# Reading an Interface: A Minibinder on a Bacterial Acetyltransferase

What is the target? It is a GCN5-related N-acetyltransferase from Bacteria, and the chain shown may be one domain of a longer protein. Enzymes of this family move an acetyl group from acetyl-CoA onto an amine.

Target sequence: MAINIIPLQKDSYQDIIQVWEASVRATHSFLSEADIQFYKPLILNQYLDQLSLFGILDHANKLAGFIGIEGVKIQMLFVHPDNFQQGVGRALCMYSVEELGICQVDVNEDNPGACLFYSKLGFKIAGRSPLDESGKPFPILHLAI

The binder is a minibinder of 66 residues.

Starting binder sequence: MKKKPSEMTPEELRAYAERMKNRSPRAQIEAMYELAEAFKEAGIGEDNELFKELSHILIPAVFLKQ

Predicted structure:
């Protein structure tokens, strides 16, 4: 796959939400279909407008993955399942660091896959938010490069 | 205990959303459902600035596991 990263505008939002939907359906097994359909319009109609968006197209000119940025922080990073294990996520992340000055991302501490992914790219733990709740906490690691 | 989003001030809603960022994914989703329902019941649309602010806090939190 040729790695050519492009900025994405509003005319790509339908493609973006389709990649998001396919990705979370494959990777976020705790989400029901009802949950996905609930979040879909919120992301599409509200959240994407607040992000700087970049993507990679596959050989058929279909969106393979995208990254969403706010300030110096990665807020979204999703790859279509058909393009897993082809370096798409790594390329998007490293482009944001090297070309856009991105240096921060948050991950849930009990997500070892994401923690390993960012660690292998050089991100380090800069902080931790273990907020106290009556249930079991889900600590957030604040990663920086 | 003040538990219902419909009974909260804007400042309490911001604090609520921030607290929910570190709860289980299911709890975060249910919090977002409750916020959406509270605003809908108040007749406030999804383009309301406070609702967008709260959504921005909680939507990324659901996906911090990527």
């Amino acid at each position: 796959m040729a790695i050519n990263i492009i900025p994405l505008q509003k005319d790509s939002y339908q493609d973006i939400i389709q990649v998001w939907e396919a990705s979370v359906r494959a990777t976020h097994s705790f989400l029901s279909e009802a949950d996905i359909q609930f979040y879909k319009p919120l992301i599409l109609n509200q959240y994407l407008d607040q992000l700087s968006l970049f993507g990679i197209l596959d050989h058929a000119n279909k969106l393979a993955g995208f990254i969403g940025i706010e300030g110096v922080k990665i807020q979204m990073l999703f790859v279509h399942p058909d393009n897993f294990q082809q370096g798409v996520g790594r390329a998007l992340c490293m482009y944001s660091v090297e070309e856009l000055g991105i240096c921060q991302v948050d991950v849930n501490e009990d997500n070892p896959g994401a923690c390993l992914f960012y660690s292998k790219l050089g991100f380090k733990i800069a902080g931790r938010s273990p907020l106290d709740e009556s249930g079991k906490p889900f600590p957030i690691l604040h990663l920086a490069i | 205990m003040k538990k219902k989003p419909s009974e909260m001030t804007p400042e309490e809603l911001r604090a609520y959303a921030e607290r929910m960022k570190n709860r289980s994914p299911r709890a975060q989703i249910e919090a977002m459902y409750e916020l959406a329902e509270a605003f809908k019941e108040a007749g406030i649309g999804e383009d309301n600035e406070l609702f967008k602010e709260l959504s921005h806090i909680l939507i990324p939190a659901v996906f911090l596991k990527q």

What does the site offer? Target helices supply a greasy, aromatic surface, with W20, V24, F38, Y39, L42, I43 and Y47, broken by the acid D35. Target strands add E70, L77, F78 and D106, and loops add H28, F30 and F138. The binder meets this with its helix 2, its helix 3 and the loop that ends its chain, called the tail here. Everything below, shapes and outcomes alike, is computed; nothing has been measured.

## Helix 2, Helix 3 and the Tail

What happens to binder helix 2 with P25W and M32D together? Predicted binding is far weaker, so the working design stays as it is. Before the change, P25 rests against target F30 and F138, and M32 against target F38 and Y39. The new pose is too uncertain to read, so the contacts cannot explain the drop. One may suspect the acid at 32, since a charge sits poorly among aromatic rings.

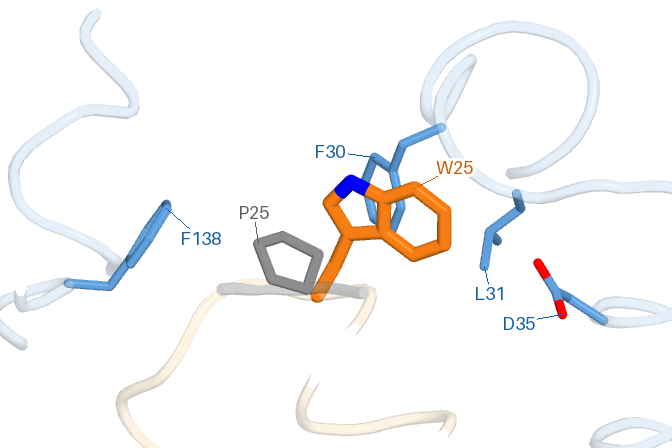
P25W laid onto the earlier design's pose, old side chain gray, new one orange, and target F30, L31, D35 and F138 blue. Throughout, dashed lines are the polar contacts of just the one model drawn; the text counts only contacts that most of the models share.

What if helix 3 takes H56K while the tail takes K65Q? Predicted binding is stronger, and the working design now carries both replacements. H56 already touches target Y47 and Q50 and hydrogen-bonds to E70; K56 keeps Y47, hydrogen-bonds to Q50 and forms a salt bridge with E70. K65 only grazes the target, whereas Q65 bonds to Y118 and, through its backbone, to H28. Lysine's positive charge plausibly suits acidic E70, but the two replacements are not separated.

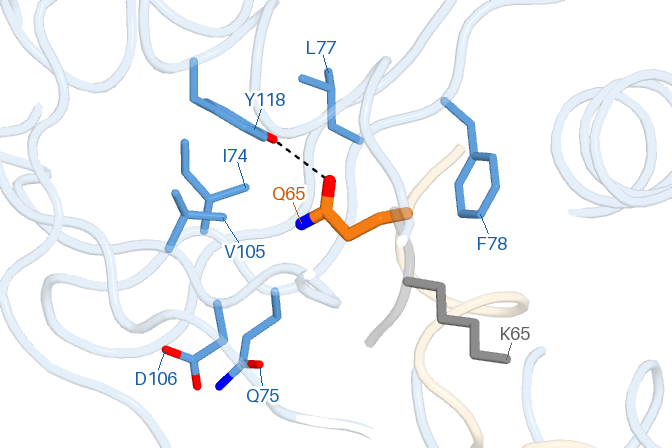
K65Q, with the old binder laid onto the new pose, beside target I74, Q75, L77, F78, V105, D106 and Y118.

Can L35V, on helix 2, and V62P, in the tail, change anything? Predicted binding is stronger again, and both replacements join the working design. Residue 35 has no lasting contact with the target before or after. P62 keeps its backbone hydrogen bond to target H28 and its contact with F30, but gives up L31. Nearby, Q66 gains a backbone pairing with target L77, while L64 loses M76. Proline stiffens a chain, which may suit this loop, though the contacts alone do not settle the matter.

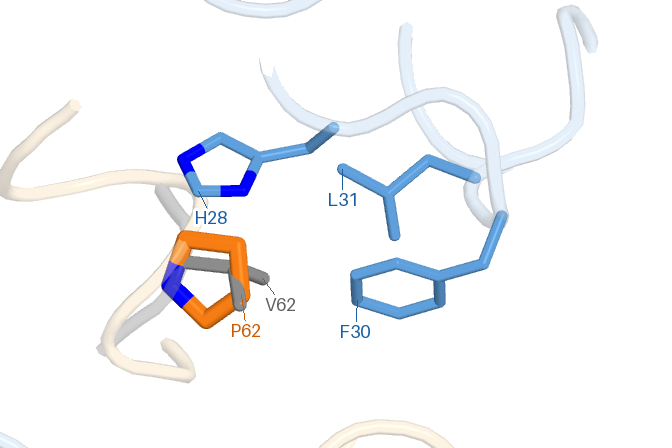
V62P beside target H28, F30 and L31.

## Around D35 and Along the L77 Strand

Target D35 is an acid, so would a base facing it help? The next candidate pairs Y33R on helix 2 with E46M in a loop. Predicted binding is weaker, and neither replacement is kept. Y33 hydrogen-bonds to D35 and lies against F38; R33 keeps F38, forms a salt bridge with D35 and bonds to the backbone of A34. M46 keeps its backbone bond to target Q46 and adds L42. On paper that is a gain, so the contacts do not explain the result, beyond the loss of Q66's pairing with L77. Perhaps a second base adds little where binder R26 already holds D35.

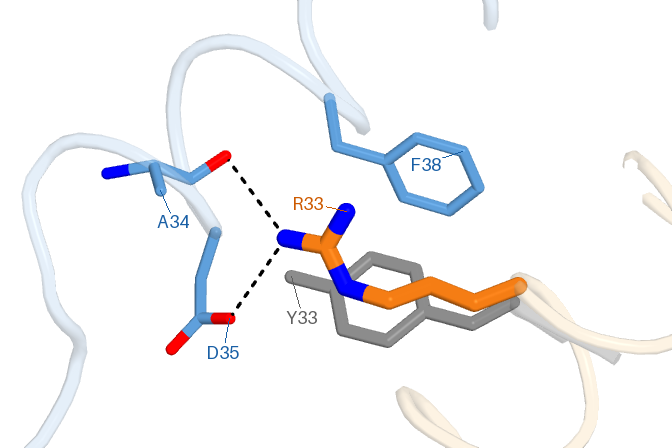
Y33R beside target A34, D35 and F38.

How much room is there at tail position 64? Try L64W, with N22T at the end of helix 1. Predicted binding drops far below that of the working design, which is unchanged. L64 touches target Y47 and pairs by backbone with L77; W64 keeps Y47 and adds M76 but loses the pairing. T22 gains a backbone pairing with target F138, where N22 made only slight contact. Other bonds go too: S55 to Q46, and P62 to H28. Tryptophan is much bulkier than leucine, and probably crowds this spot.

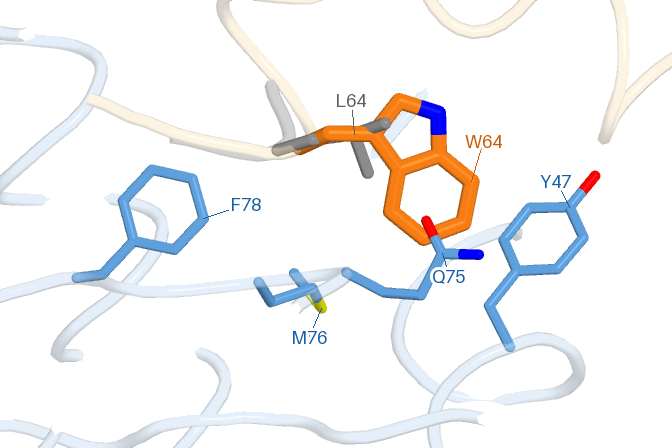
L64W beside target Y47, Q75, M76 and F78.

Does helix 2 need its proline? P25D removes it, and I29M comes along. Predicted binding is about level with the working design, which therefore keeps P25 and I29. D25 gives up P25's hold on target F30 and F138 and merely brushes F30 and N108. M29 keeps I29's contacts with D35 and Y39 and reaches L31 as well. The longer side chain may offset what the acid loses, but nothing here separates them.

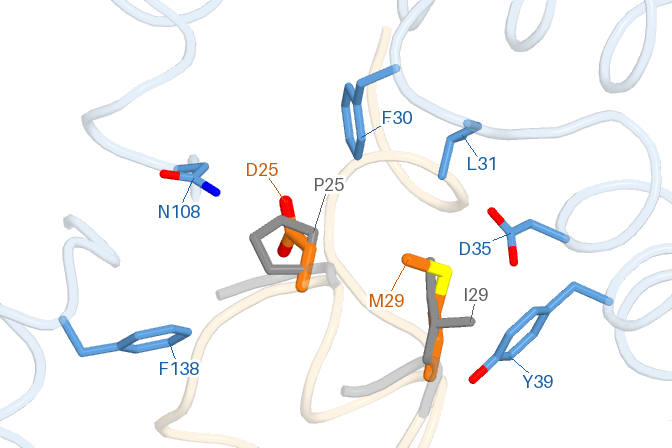
I29M and P25D beside target F30, L31, D35, Y39, N108 and F138.

If tryptophan is large for position 64, what about something small? This candidate carries L64A and N22G. Its predicted binding is far weaker, and the working design stands. A64 keeps the backbone pairing with target L77 but loses Y47, while G22 pairs by backbone with F138. Further off, L58 loses its backbone bond to Y39, and P60 its contact with the same residue. Alanine is probably too small to fill leucine's place.

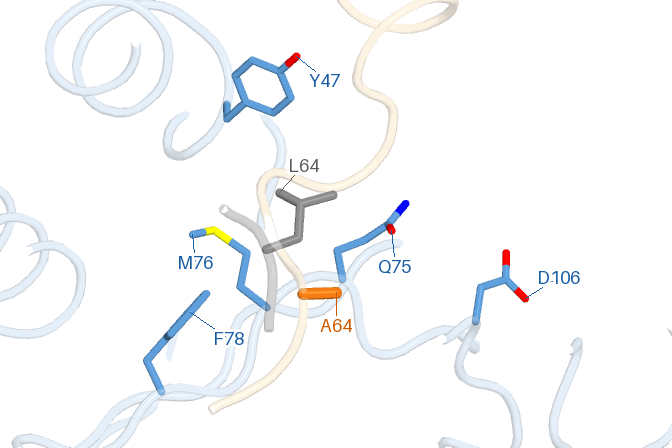
L64A beside target Y47, Q75, M76, F78 and D106.

Can the amide at position 65 be shorter? Q65N tests that in the tail, alongside N22G on helix 1. The result is weaker predicted binding, and neither replacement is carried forward. N65 still reaches target Y118, but its backbone bond to H28 is gone, as is P62's. Q66 also loses T27, and G22 hardly meets the target. Asparagine has the same polar group on a shorter chain, so reaching Y118 may cost the tail its grip on H28.

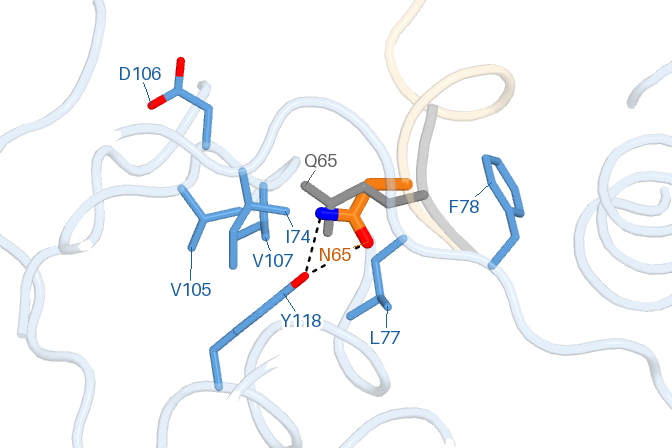
Q65N beside target I74, L77, F78, V105, D106, V107 and Y118.

## I59, F63 and Their Neighbours

What does one carbon matter at I59, in the loop after helix 3? The candidate has I59V and, in an earlier loop, E46R. Predicted binding comes out weaker, leaving the working design as before. I59 lies against target Y39, I43 and Y47; V59 only skims the first two and misses Y47. R46 also loses the backbone bond to target Q46 that E46 makes. Valine is smaller, so it likely leaves this greasy contact underfilled, though R46 may share the blame.

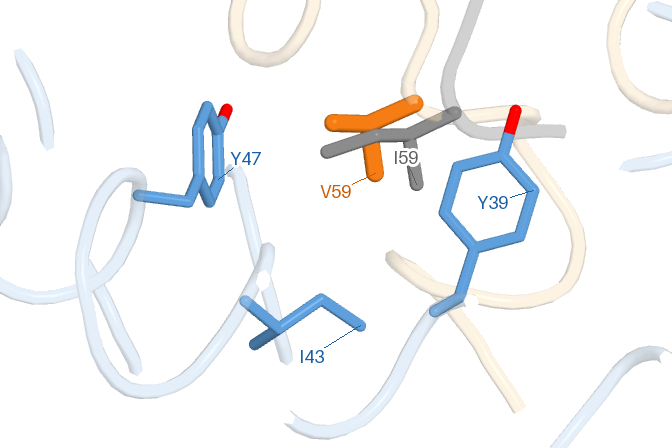
I59V beside target Y39, I43 and Y47.

Then is leucine, equal in size to isoleucine, a fair exchange? I59L arrives with Q28M on helix 2. Predicted binding is far weaker, and the working design keeps I59 and Q28. L59 holds target Y39 and Y47 but loses I43, and residue 28 just grazes Y39 either way. The whole pose shifts: P62 now meets Q75 and M76, while S24 leaves F138 and K56 leaves Q50. Shape as well as size may count at 59, but the shift blurs any single cause.

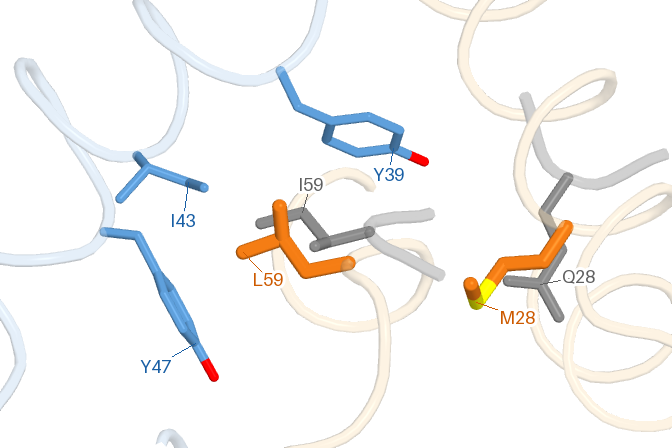
I59L and Q28M beside target Y39, I43 and Y47.

Does tail residue F63 need its ring? F63M asks this, with I29L on helix 2. Predicted binding is weaker, so both replacements are dropped. F63 nestles among target W20, V24, L31, D35, I36 and Y39, with a backbone bond to W20. M63 keeps that bond but loses V24 and I36. L29 touches the same residues as I29. Methionine is greasy but not aromatic, which may be why it fills this cluster less well.

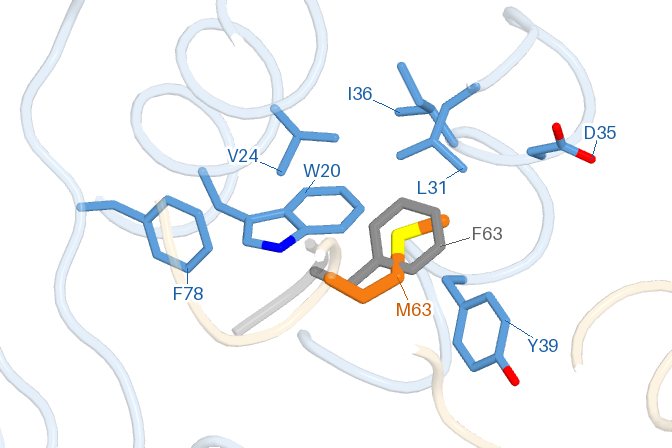
F63M beside target W20, V24, L31, D35, I36, Y39 and F78.

What if position 65 returns to lysine, now in the improved setting? Q65K comes with E46L. Once more predicted binding is weaker, and the working design retains Q65 and E46. K65 bonds to the backbone of target Q75 and lies against M76 and V105, but gives up H28 and Y118. P62 loses its bond to H28 too. L46 keeps the backbone bond to target Q46. Lysine's charge probably suits this spot less than glutamine's neutral, polar end.

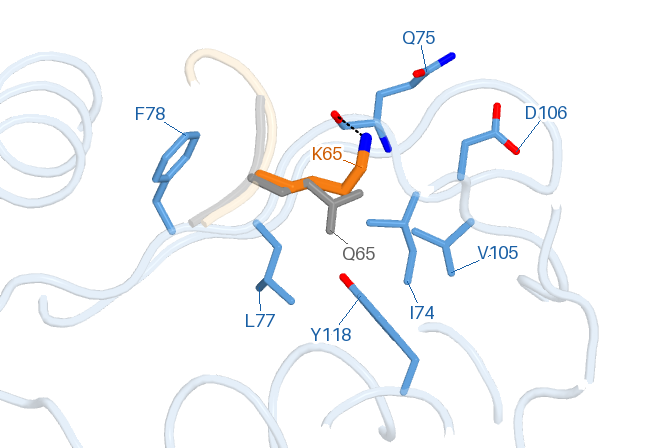
Q65K beside target I74, Q75, L77, F78, V105, D106 and Y118.

## E70, the H28 Loop and D35 Again

What does the charge on helix 3 do? K56E reverses it, and S24D adds an acid in the loop before helix 2. Predicted binding falls far below the working design's, and nothing is carried over. K56 touches target Y47 and Q50, hydrogen-bonds to Q50 and forms a salt bridge with E70; E56 keeps only Y47. D24 still rests against F138, as S24 does. Two acids repel, so E56 facing E70 is a likely cost.

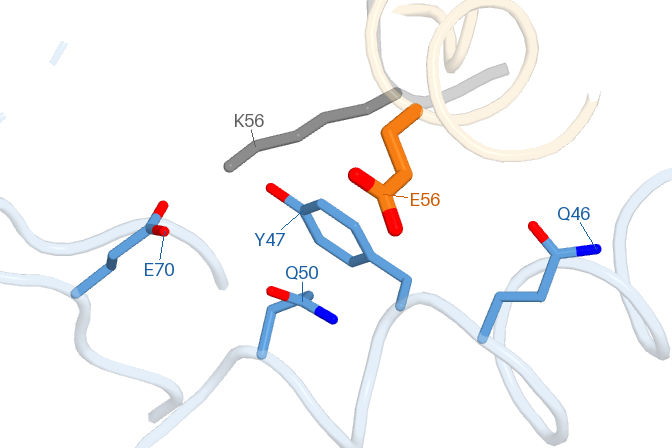
K56E beside target Q46, Y47, Q50 and E70.

And if the charge is simply removed? K56M does so, with A36S on helix 2. Predicted binding is weaker, and the working design keeps its lysine. M56 touches target Y47, Q50, L51 and E70, so contact is ample, but the salt bridge and hydrogen bond are gone. S36 still meets F38, as A36 does. A neutral side chain cannot answer E70's charge, which may outweigh the wider contact.

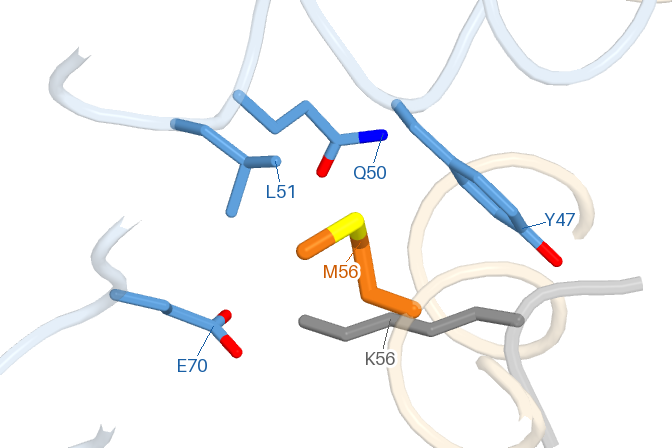
K56M beside target Y47, Q50, L51 and E70.

Could a greasy residue without a ring serve at position 33? Y33I is joined by Q28N, both on helix 2. Predicted binding is far weaker, and the working design is untouched. Y33 bonds to target D35 and covers F38, while Q28 does little. The new pose is too unsure to show what replaces them. Isoleucine has no polar group to offer D35, which may contribute.

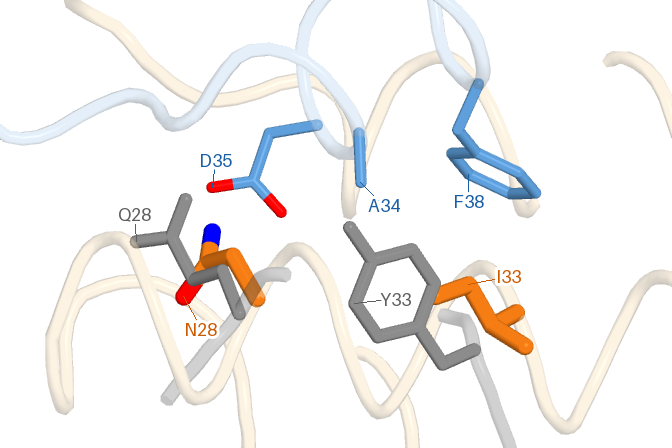
Y33I and Q28N beside target A34, D35 and F38.

What if the tail becomes more polar and more aromatic at once, with L64T and P62Y? Predicted binding is far weaker, and P62 and L64 remain. Y62 holds target F30 but loses H28 entirely. T64 touches Q75 and bonds to the backbone of D106, yet gives up Y47 and the pairing with L77. F63 also loses its backbone bond to W20. Threonine is smaller and more polar than leucine, a poor match for Y47's ring, though Y62 may do equal harm.

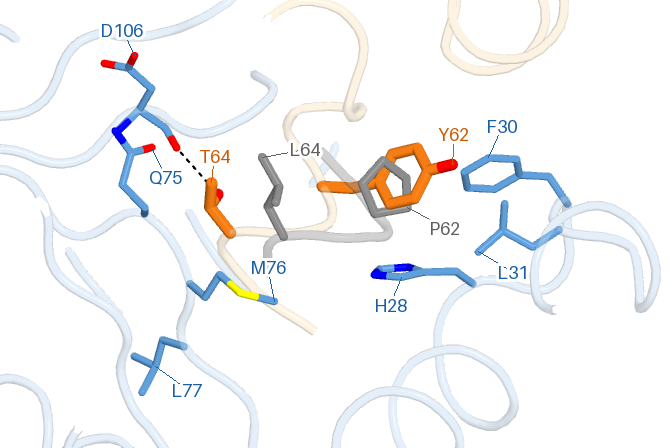
L64T and P62Y beside target H28, F30, L31, Q75, M76, L77 and D106.

Last, can D35 use a base from position 29, and F63 a hydroxyl? The candidate combines I29K and F63Y. Predicted binding is far weaker, and the working design holds. K29 forms a salt bridge with target D35, but R26 loses its own, so the charge is traded rather than added. Y63 only skims Y39 and F78, and its backbone bond to W20 is gone. The added hydroxyl probably sits badly in so greasy a cluster.

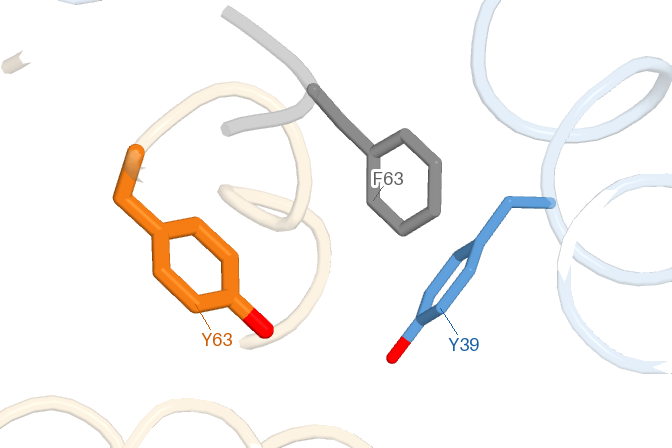
F63Y, with the old binder laid onto the new pose, beside target Y39.

So which design is the overall best? It is the starting sequence with H56K, K65Q, L35V and V62P, and its predicted binding is far stronger than the start's.

Final binder sequence: MKKKPSEMTPEELRAYAERMKNRSPRAQIEAMYEVAEAFKEAGIGEDNELFKELSKILIPAPFLQQ

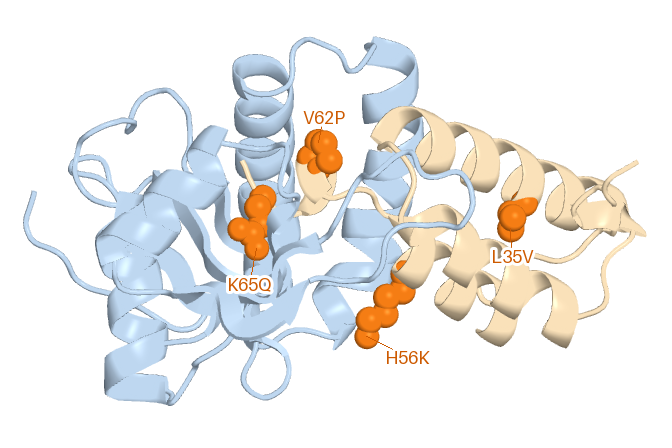
The whole final complex, target pale blue and binder pale orange, with side chains that differ from the start as orange spheres.

## What This Target Wants from a Binder

Which positions carry the interface? The predictions favor a greasy core in the binder's last stretch. Position 59 favors isoleucine, position 63 phenylalanine, and position 64 leucine: larger, smaller and more polar side chains at 64 all come out far weaker. Position 56 favors a positive charge facing target E70; a neutral side chain does worse, and an acid worse still. Position 65 favors glutamine, which reaches Y118 while the backbone holds H28. Proline at 62 looks favorable, and tyrosine does not.

On helix 2, tyrosine at 33 is favored over arginine or isoleucine. R26 already answers D35, and further bases at 33 or 29 bring no predicted gain. Positions 25 and 29 may be more forgiving, since P25D with I29M comes out level.

How firm is this? Every candidate changes two residues at once, so each lesson is a lean, strongest where several replacements at one position agree. Position 46 cannot be judged, because its partners change too. What the predictions advise against is acid near E70, polarity in the greasy core, and anything that loosens the tail from H28 and L77. Whether any of these designs truly binds remains unknown.